The target was a bacterial BFN domain-containing protein.

Target sequence: MQEMVIYGVSFDLVGKQPIVLLKTADGNKFLPIWIGHPEAAAILMKLQGASTPRPMTHDLVTDMLGQLDAQVVRITVTELKENTFFASITVQQDGSEIEIDSRPSDAIALAVRAEAPIFAADDVIEESAIEFEGEEVNEEEIVSEFKQFLEHVTPDEFAEAEGEEET

Starting binder sequence: NSKEKIKFYRKVYEKGVKLFKKLGIDVREILIDASPDPEEFARISGKSLEEALEFLAVHLYILFKIYKKYQ

Structure prediction before any mutation:
Amino acid sequence: MQEMVIYGVSFDLVGKQPIVLLKTADGNKFLPIWIGHPEAAAILMKLQGASTPRPMTHDLVTDMLGQLDAQVVRITVTELKENTFFASITVQQDGSEIEIDSRPSDAIALAVRAEAPIFAADDVIEESAIEFEGEEVNEEEIVSEFKQFLEHVTPDEFAEAEGEEET
Amino acid sequence: NSKEKIKFYRKVYEKGVKLFKKLGIDVREILIDASPDPEEFARISGKSLEEALEFLAVHLYILFKIYKKYQ
Repeated sequence: MQEMVIYGVSFDLVGKQPIVLLKTADGNKFLPIWIGHPEAAAILMKLQGASTPRPMTHDLVTDMLGQLDAQVVRITVTELKENTFFASITVQQDGSEIEIDSRPSDAIALAVRAEAPIFAADDVIEESAIEFEGEEVNEEEIVSEFKQFLEHVTPDEFAEAEGEEET
Repeated sequence: NSKEKIKFYRKVYEKGVKLFKKLGIDVREILIDASPDPEEFARISGKSLEEALEFLAVHLYILFKIYKKYQ
């Protein structure tokens, strides 16, 4: 199990589906999790410090837990099964911990509101995370990967566009 | 050092932007929480130029790697 930080939220390149990127706190591994638009908005709204005149769903859930004297103490992305990520919300109430099954998107939205740490299981990271080597990988290798990708997807377009890139 | 990191991330980011443009992908449409102009992003976000370029370069590279992996 490794602690994660939210690196960012973006769209994927093809389907325009929102992705939250989690990064290992002490490393260079990036765990992409595809999420819904409402959950992406909920995460971004909190990260950007935005407020609304009425509590939205994740704000309401946070308020409900508070009224019940319950605290979100962590969330964990626990497994990937058949292309679906699972998460657990750990709530402390009356000195006891309660585990609540959740979509990662909702768990993350609650974690940012509770300022609770985010974790991912080692096997989820091993299976799904993408590593960025930083200075160990030189710019020419990265640029070469970009060019090879272009040739793979659009060989004729790459040949024509290469002249434009060089000018 | 910071100068070398800026140079590295700037080149990666700029090449990535050009590559995606050739594919018909405008990075402004996929970057939700950042400005595509590194100097502007640094100013608005309060990041150093190094941090802004690192974020932009790494983010774009990771999105590219995701696309390769799941295509």

All structures and binding outcomes here came from computation, and none was checked by experiment.

## Trial 1

With p.Phe8Lys + p.Val17Ile, predicted binding was unchanged from the starting design, which remained the reference. In the binder's first helix, Phe8 had rested against target Asn138 and Glu139. Lysine kept Glu139 and reached Val137, suggesting that this contact did not need a ring. Neither side chain at binder position 17 held a steady target contact.

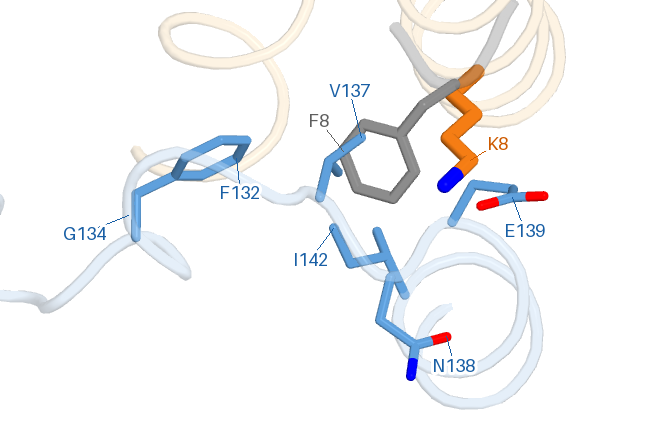
Binder p.Phe8Lys near target Val137, Asn138 and Glu139, with the old side chain gray, the new one orange and target residues blue. Each close-up shows one of several predicted models, with close polar atoms joined by dashes; the text goes by what most predictions agree on, which may be fewer bonds.

## Trial 2

The pair p.Phe55Asp + p.Val58Ala was predicted to diminish binding sharply. In the binder's third helix, both original residues had covered target Tyr7, and Val58 also met Phe30 and Phe132. The variant could not be placed reliably on the target. Adding charge and removing bulk probably suited this aromatic patch poorly.

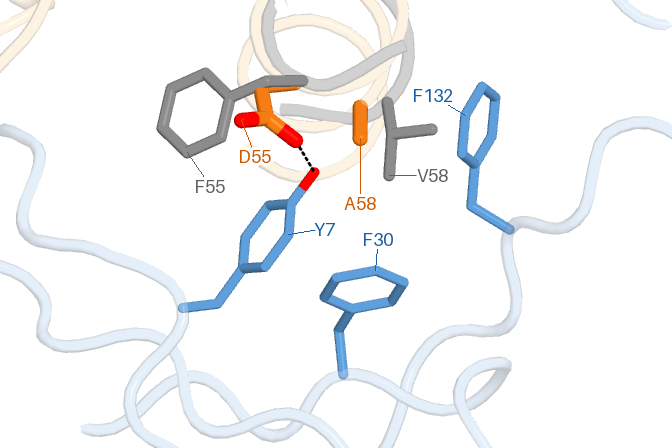
Binder p.Phe55Asp + p.Val58Ala with target Tyr7, Phe30 and Phe132.

## Trial 3

Predicted binding held level after p.Lys11Arg + p.Ile25Leu, and the reference stayed. Binder Arg11 preserved lysine's salt bridge to target Glu139, while Leu25, in a binder loop, touched target Leu13 as isoleucine had. Both replacements conserved the local chemistry.

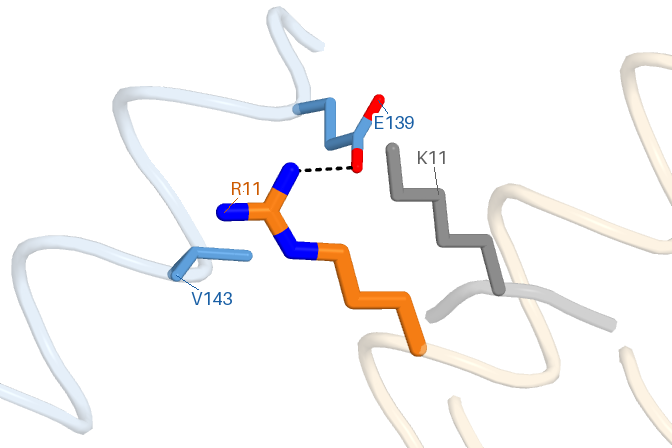
Binder p.Lys11Arg beside target Glu139 and Val143.

## Trial 4

Combining p.His59Leu + p.Ile66Val gave a far better predicted binder, which became the reference. In the third helix, binder His59 had contacted target Gly8, Ser10 and Leu21, hydrogen-bonding to Ser10. Leucine kept only a packing contact with Ser10. Binder Val66, like isoleucine, lay against target Pro32, Trp34 and Ile130.

Elsewhere, binder Ile30 gained a backbone hydrogen bond to target Ser10, and binder Asp33 switched its hydrogen bond from target Val9 to Gln48. The helix and loop may have settled more comfortably, but neither replacement could be credited alone.

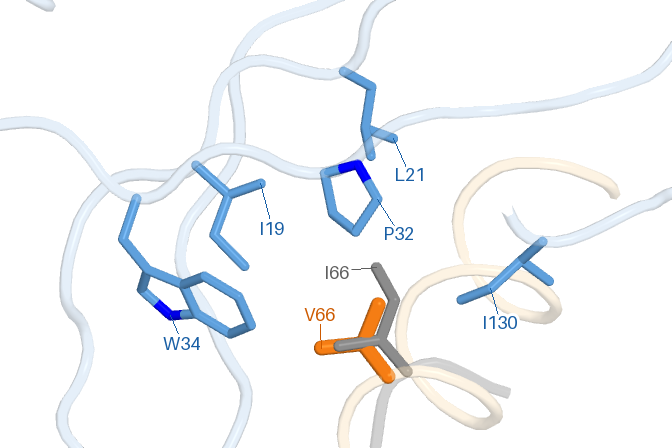
Binder p.Ile66Val among target Pro32, Trp34 and Ile130.

## Trial 5

The replacements p.Tyr61Met + p.Ile62Val were expected to hurt. Binder Tyr61, in the third helix, had lain against target Phe132, Ile142 and Phe146 and hydrogen-bonded to Glu145. Methionine retained the hydrophobic partners but lost Glu145. Binder Val62 still met target Leu21 and Phe30, trading Ile130 for Phe132. The smaller side chains may have filled this nonpolar surface less well.

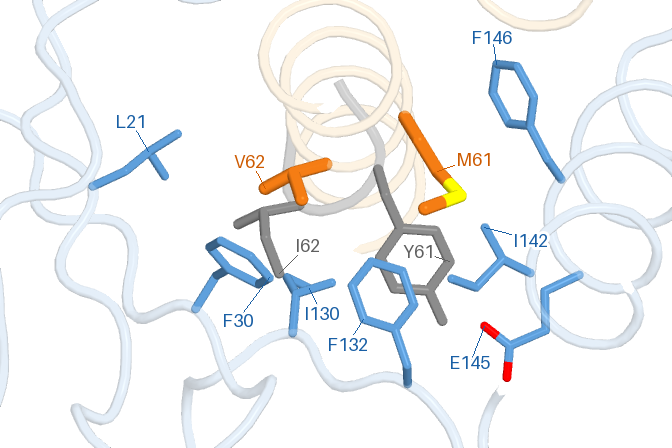
Binder p.Tyr61Met + p.Ile62Val with target Leu21, Phe30, Ile130, Phe132 and Glu145.

## Trial 6

For p.Ile25Trp + p.Phe64Met, the predicted effect was negative. Binder Trp25 kept target Leu13 and added Phe149, while binder Met64 retained phenylalanine's neighbours, target Glu145, Phe146 and Phe149. Binder Ile30 lost its packing against target Phe11. Loop crowding or the missing ring at 64 might have contributed, though the contacts did not settle this.

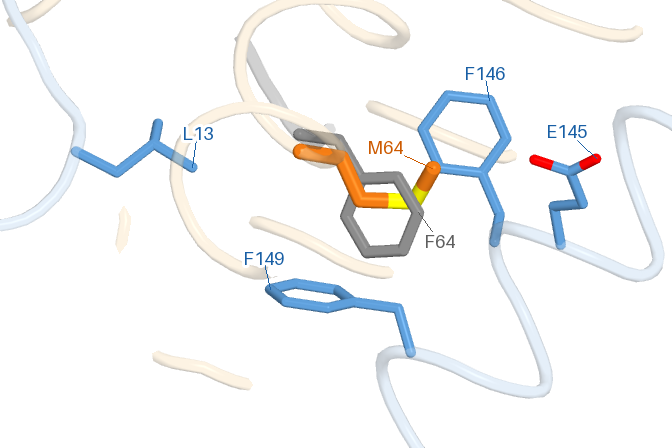
Binder p.Phe64Met against target Glu145, Phe146 and Phe149.

## Trial 7

Introducing p.Lys5Arg + p.Val12Leu left predicted binding about the same. In the first helix, binder Arg5 turned a contact with target Glu135 into a salt bridge, and binder Leu12 extended from target Ile142 to Phe132 and Phe146. Binder Phe8 meanwhile lost target Phe132, possibly offsetting those gains. The pair was not retained.

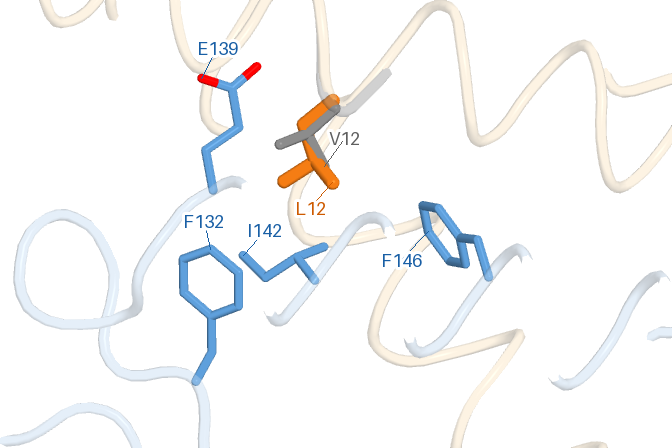
Binder p.Val12Leu near target Phe132, Ile142 and Phe146.

## Trial 8

A much poorer predicted binder resulted from p.Phe55Leu + p.Tyr67Trp. Binder Leu55 still touched target Tyr7. Late in the third helix, binder Tyr67 had spanned target Leu13, Val14 and Phe149, whereas tryptophan met only Leu13, and the binder shifted. The bulky indole may have fitted badly, or leucine may have covered Tyr7 less effectively.

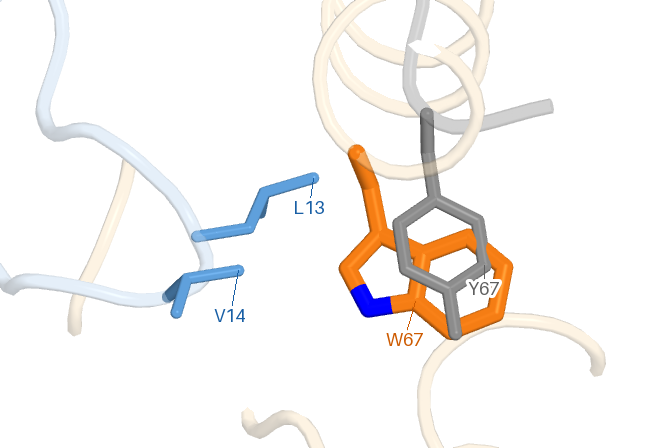
Binder p.Tyr67Trp by target Leu13 and Val14, with the old binder overlaid on the new pose.

## Trial 9

Predicted binding was greatly reduced by p.Tyr61His + p.Lys69Arg. Binder His61 kept target Phe132 and Glu145 as neighbours but lost Ile142, Phe146 and the Glu145 hydrogen bond. At binder position 69, arginine hydrogen-bonded to the backbone of target Ser128 and Ala129 instead of Glu127. The smaller, more polar ring at 61 seemed the likelier cause, since it left hydrophobic partners behind.

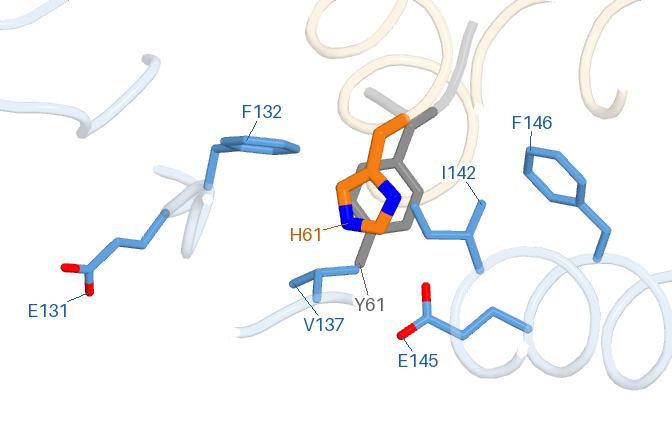
Binder p.Tyr61His with target Phe132, Ile142, Glu145 and Phe146.

## Trial 10

The predicted effect of p.Lys11Leu + p.Phe20Met was neutral, so the reference stood. Binder Leu11 gave up the salt bridge to target Glu139 and only grazed Val143. Binder Met20 merely brushed target Leu13, where phenylalanine had packed. Neither original first-helix contact appeared essential.

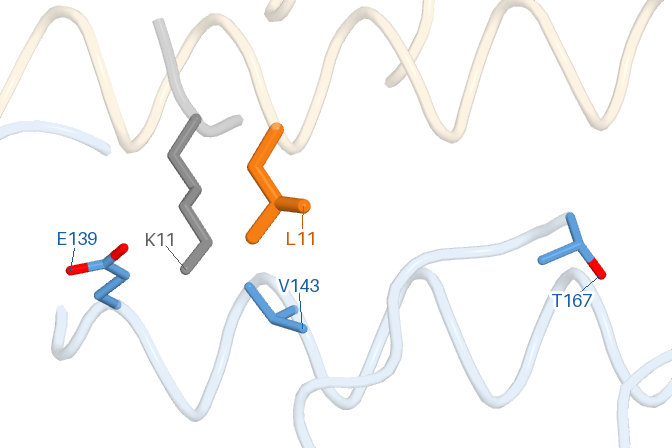
Binder p.Lys11Leu near target Glu139 and Val143.

## Trial 11

Together, p.Val12Ala + p.Gln71Arg were predicted to diminish binding. Binder Val12 had leaned on target Ile142, but alanine made only faint contact with Phe146 and Leu150. At the binder's C-terminus, glutamine had skimmed target Phe149, and arginine found no lasting partner. Lost hydrophobic bulk at 12 was a plausible explanation, given that leucine had been tolerated.

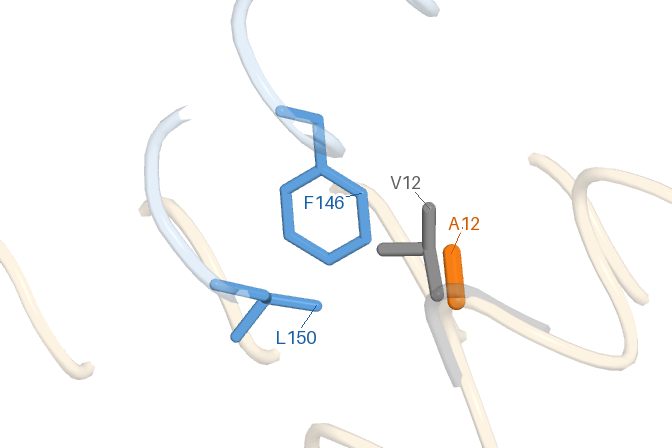
Binder p.Val12Ala near target Phe146 and Leu150, with the old binder overlaid on the new pose.

## Trial 12

With p.Ile32Glu + p.Leu63Ile, predicted binding was reduced. In the binder loop, Ile32 had covered target Val9, Ser10, Phe11 and Leu44; glutamate retained only Phe11 and Leu44. Binder Ile30 also lost its backbone hydrogen bond with target Phe11, while binder Ile63 kept leucine's contacts with target Ser10 and Leu13. A charge on this largely nonpolar patch probably loosened the loop from the target strand.

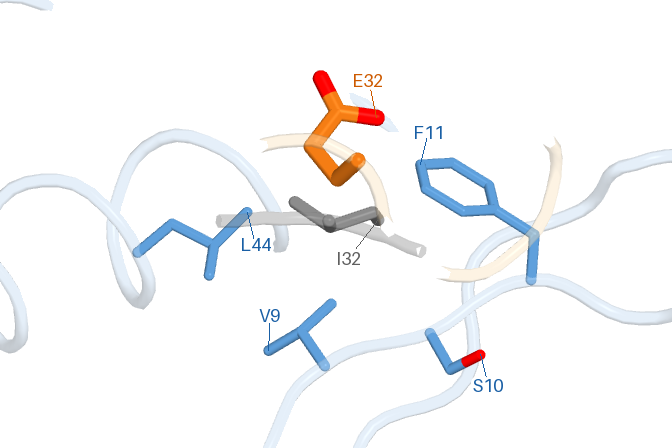
Binder p.Ile32Glu with target Val9, Ser10, Phe11 and Leu44.

## Trial 13

The combination p.Phe8Ile + p.Ile25Val made a poorer predicted binder. In the reference, binder Phe8 touched target Phe132, Gly134, Glu139 and Ile142. The pose moved, placing isoleucine against target Val143 and Lys147, while binder Val25 stayed on target Leu13. Reduced bulk at either position might have mattered, but the contacts gave no clear cause.

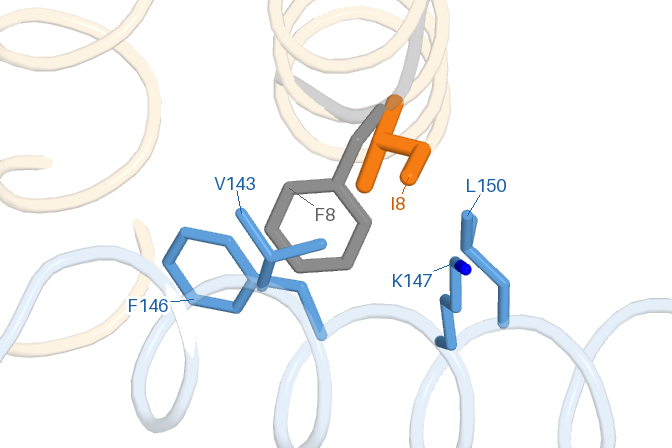
Binder p.Phe8Ile near target Val143 and Lys147, with the old binder overlaid on the new pose.

## Trial 14

Predicted binding was essentially unchanged by p.Glu54Asp + p.Leu59Lys, and neither was kept. In the third helix, binder Glu54 had hardly reached target Tyr7, and aspartate sat near the like-charged target Glu139. Binder Lys59 replaced leucine's packing on target Ser10 with a hydrogen bond and reached Tyr7 and Leu21. Position 59 therefore seemed able to accept a charged side chain, although opposing effects could have cancelled.

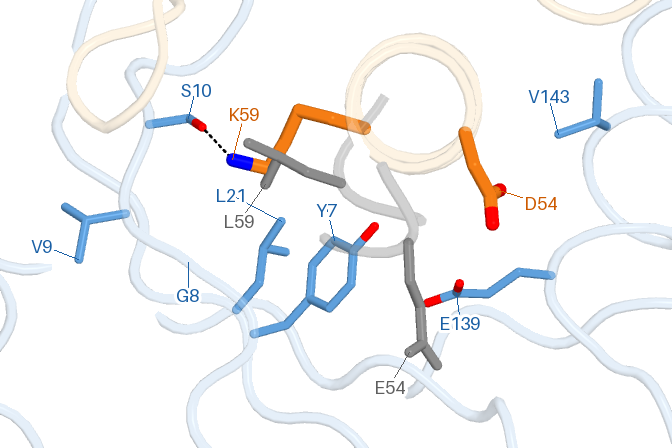
Binder p.Glu54Asp + p.Leu59Lys with target Tyr7, Ser10, Leu21 and Glu139.

## Trial 15

The pair p.Glu54Leu + p.Tyr67Met was predicted to boost binding and became the reference. Binder Leu54 exchanged glutamate's marginal contact with target Tyr7 for packing against Glu139. Binder Met67 held target Leu13 and Val14 but released Phe149. The pose shifted, bringing binder Phe8 onto target Val143 and Ser144, and binder Lys5 into a salt bridge with target Glu140.

Those same new contacts had appeared in trial 8, so they could not explain the gain alone. Removing an acid near target Glu139, or fitting flexible methionine against Leu13 and Val14, may have helped.

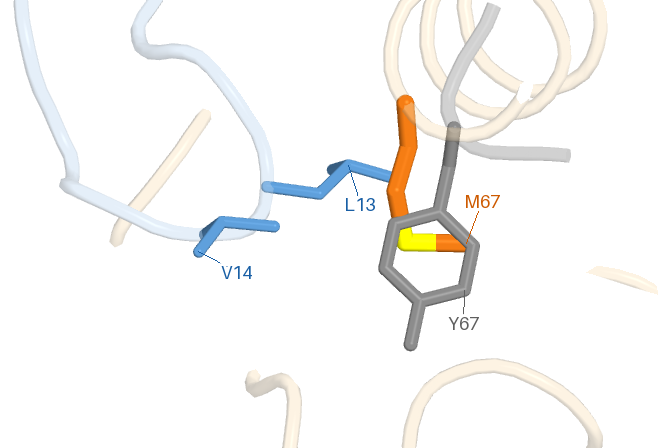
Binder p.Tyr67Met by target Leu13 and Val14, with the old binder overlaid on the new pose.

## Trial 16

After p.Phe20Ala + p.Tyr61Phe, predicted binding stayed level and the reference was retained. Binder Ala20 lost contact with target Leu13. Binder Phe61 could not hydrogen-bond to target Glu145, but still packed against it, Phe132, Phe146 and Phe149, and added Ile142. Alongside the methionine and histidine trials, this suggested that the six-membered ring mattered more than the hydroxyl.

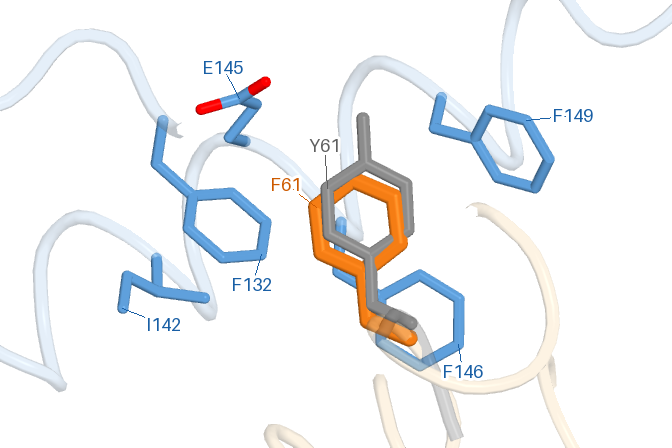
Binder p.Tyr61Phe among target Phe132, Ile142, Glu145, Phe146 and Phe149.

## Trial 17

The replacements p.Leu54Tyr + p.Leu63Phe were expected to hurt severely. Binder Tyr54 kept target Glu139 and added Val143. Binder Leu63 had nestled against target Ser10, Leu13 and Ile19, whereas phenylalanine scarcely touched Ser10 and lost the others. The rigid ring probably fitted that site poorly, though Tyr54 could have contributed.

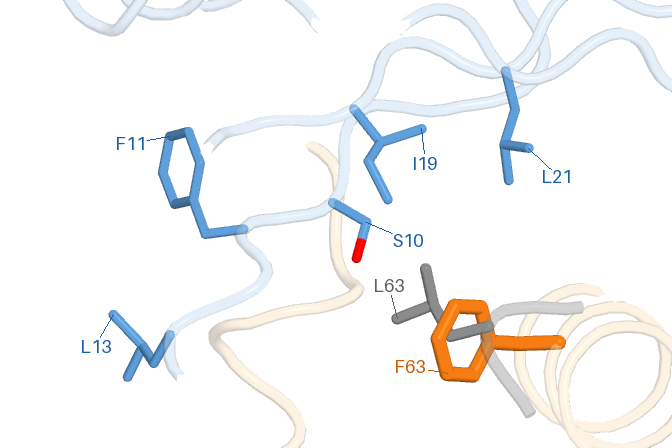
Binder p.Leu63Phe near target Ser10, Leu13 and Ile19.

## The design and the target's preferences

The best design came from trial 15 and carried p.Glu54Leu + p.His59Leu + p.Ile66Val + p.Tyr67Met. It was a far better predicted binder than the start, with a confidently modelled interface.

Final binder sequence: NSKEKIKFYRKVYEKGVKLFKKLGIDVREILIDASPDPEEFARISGKSLEEALLFLAVLLYILFKVMKKYQ

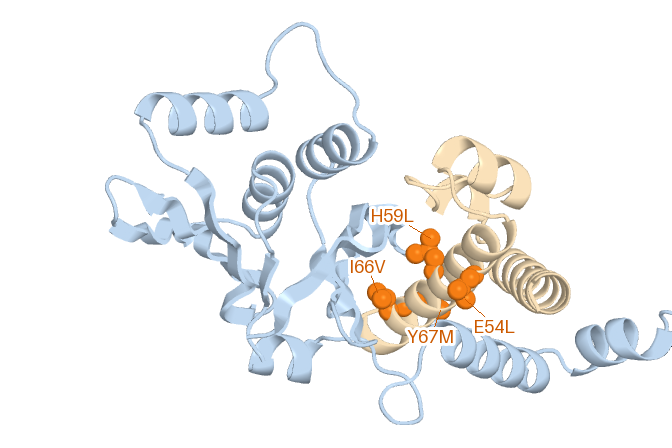
The final complex, with the target pale blue, the binder pale orange and side chains that differ from the start as orange spheres.

Because replacements came in pairs, preferences at single positions remained inferences. The predictions favored a largely hydrophobic third helix on the binder: Phe55 and Val58 over target Tyr7, tyrosine or phenylalanine at 61 against target Phe132 and Phe146, and Ile62 and Phe64 alongside. They also favored medium-sized nonpolar side chains, with binder Leu54 by target Glu139, Leu63 and Met67 on target Leu13, and Val66 on target Trp34. Binder position 59 accepted leucine or lysine.

Beyond that helix, the predictions favored valine or leucine at binder position 12, nonpolar Ile32, and a backbone hydrogen bond from binder Ile30 to target Phe11. Binder positions 11 and 20 were permissive. Changes to avoid, on these predictions, were acids at 32 or 55, alanine at 12 or 58, methionine or histidine at 61, and bulkier rings at 25, 63 or 67.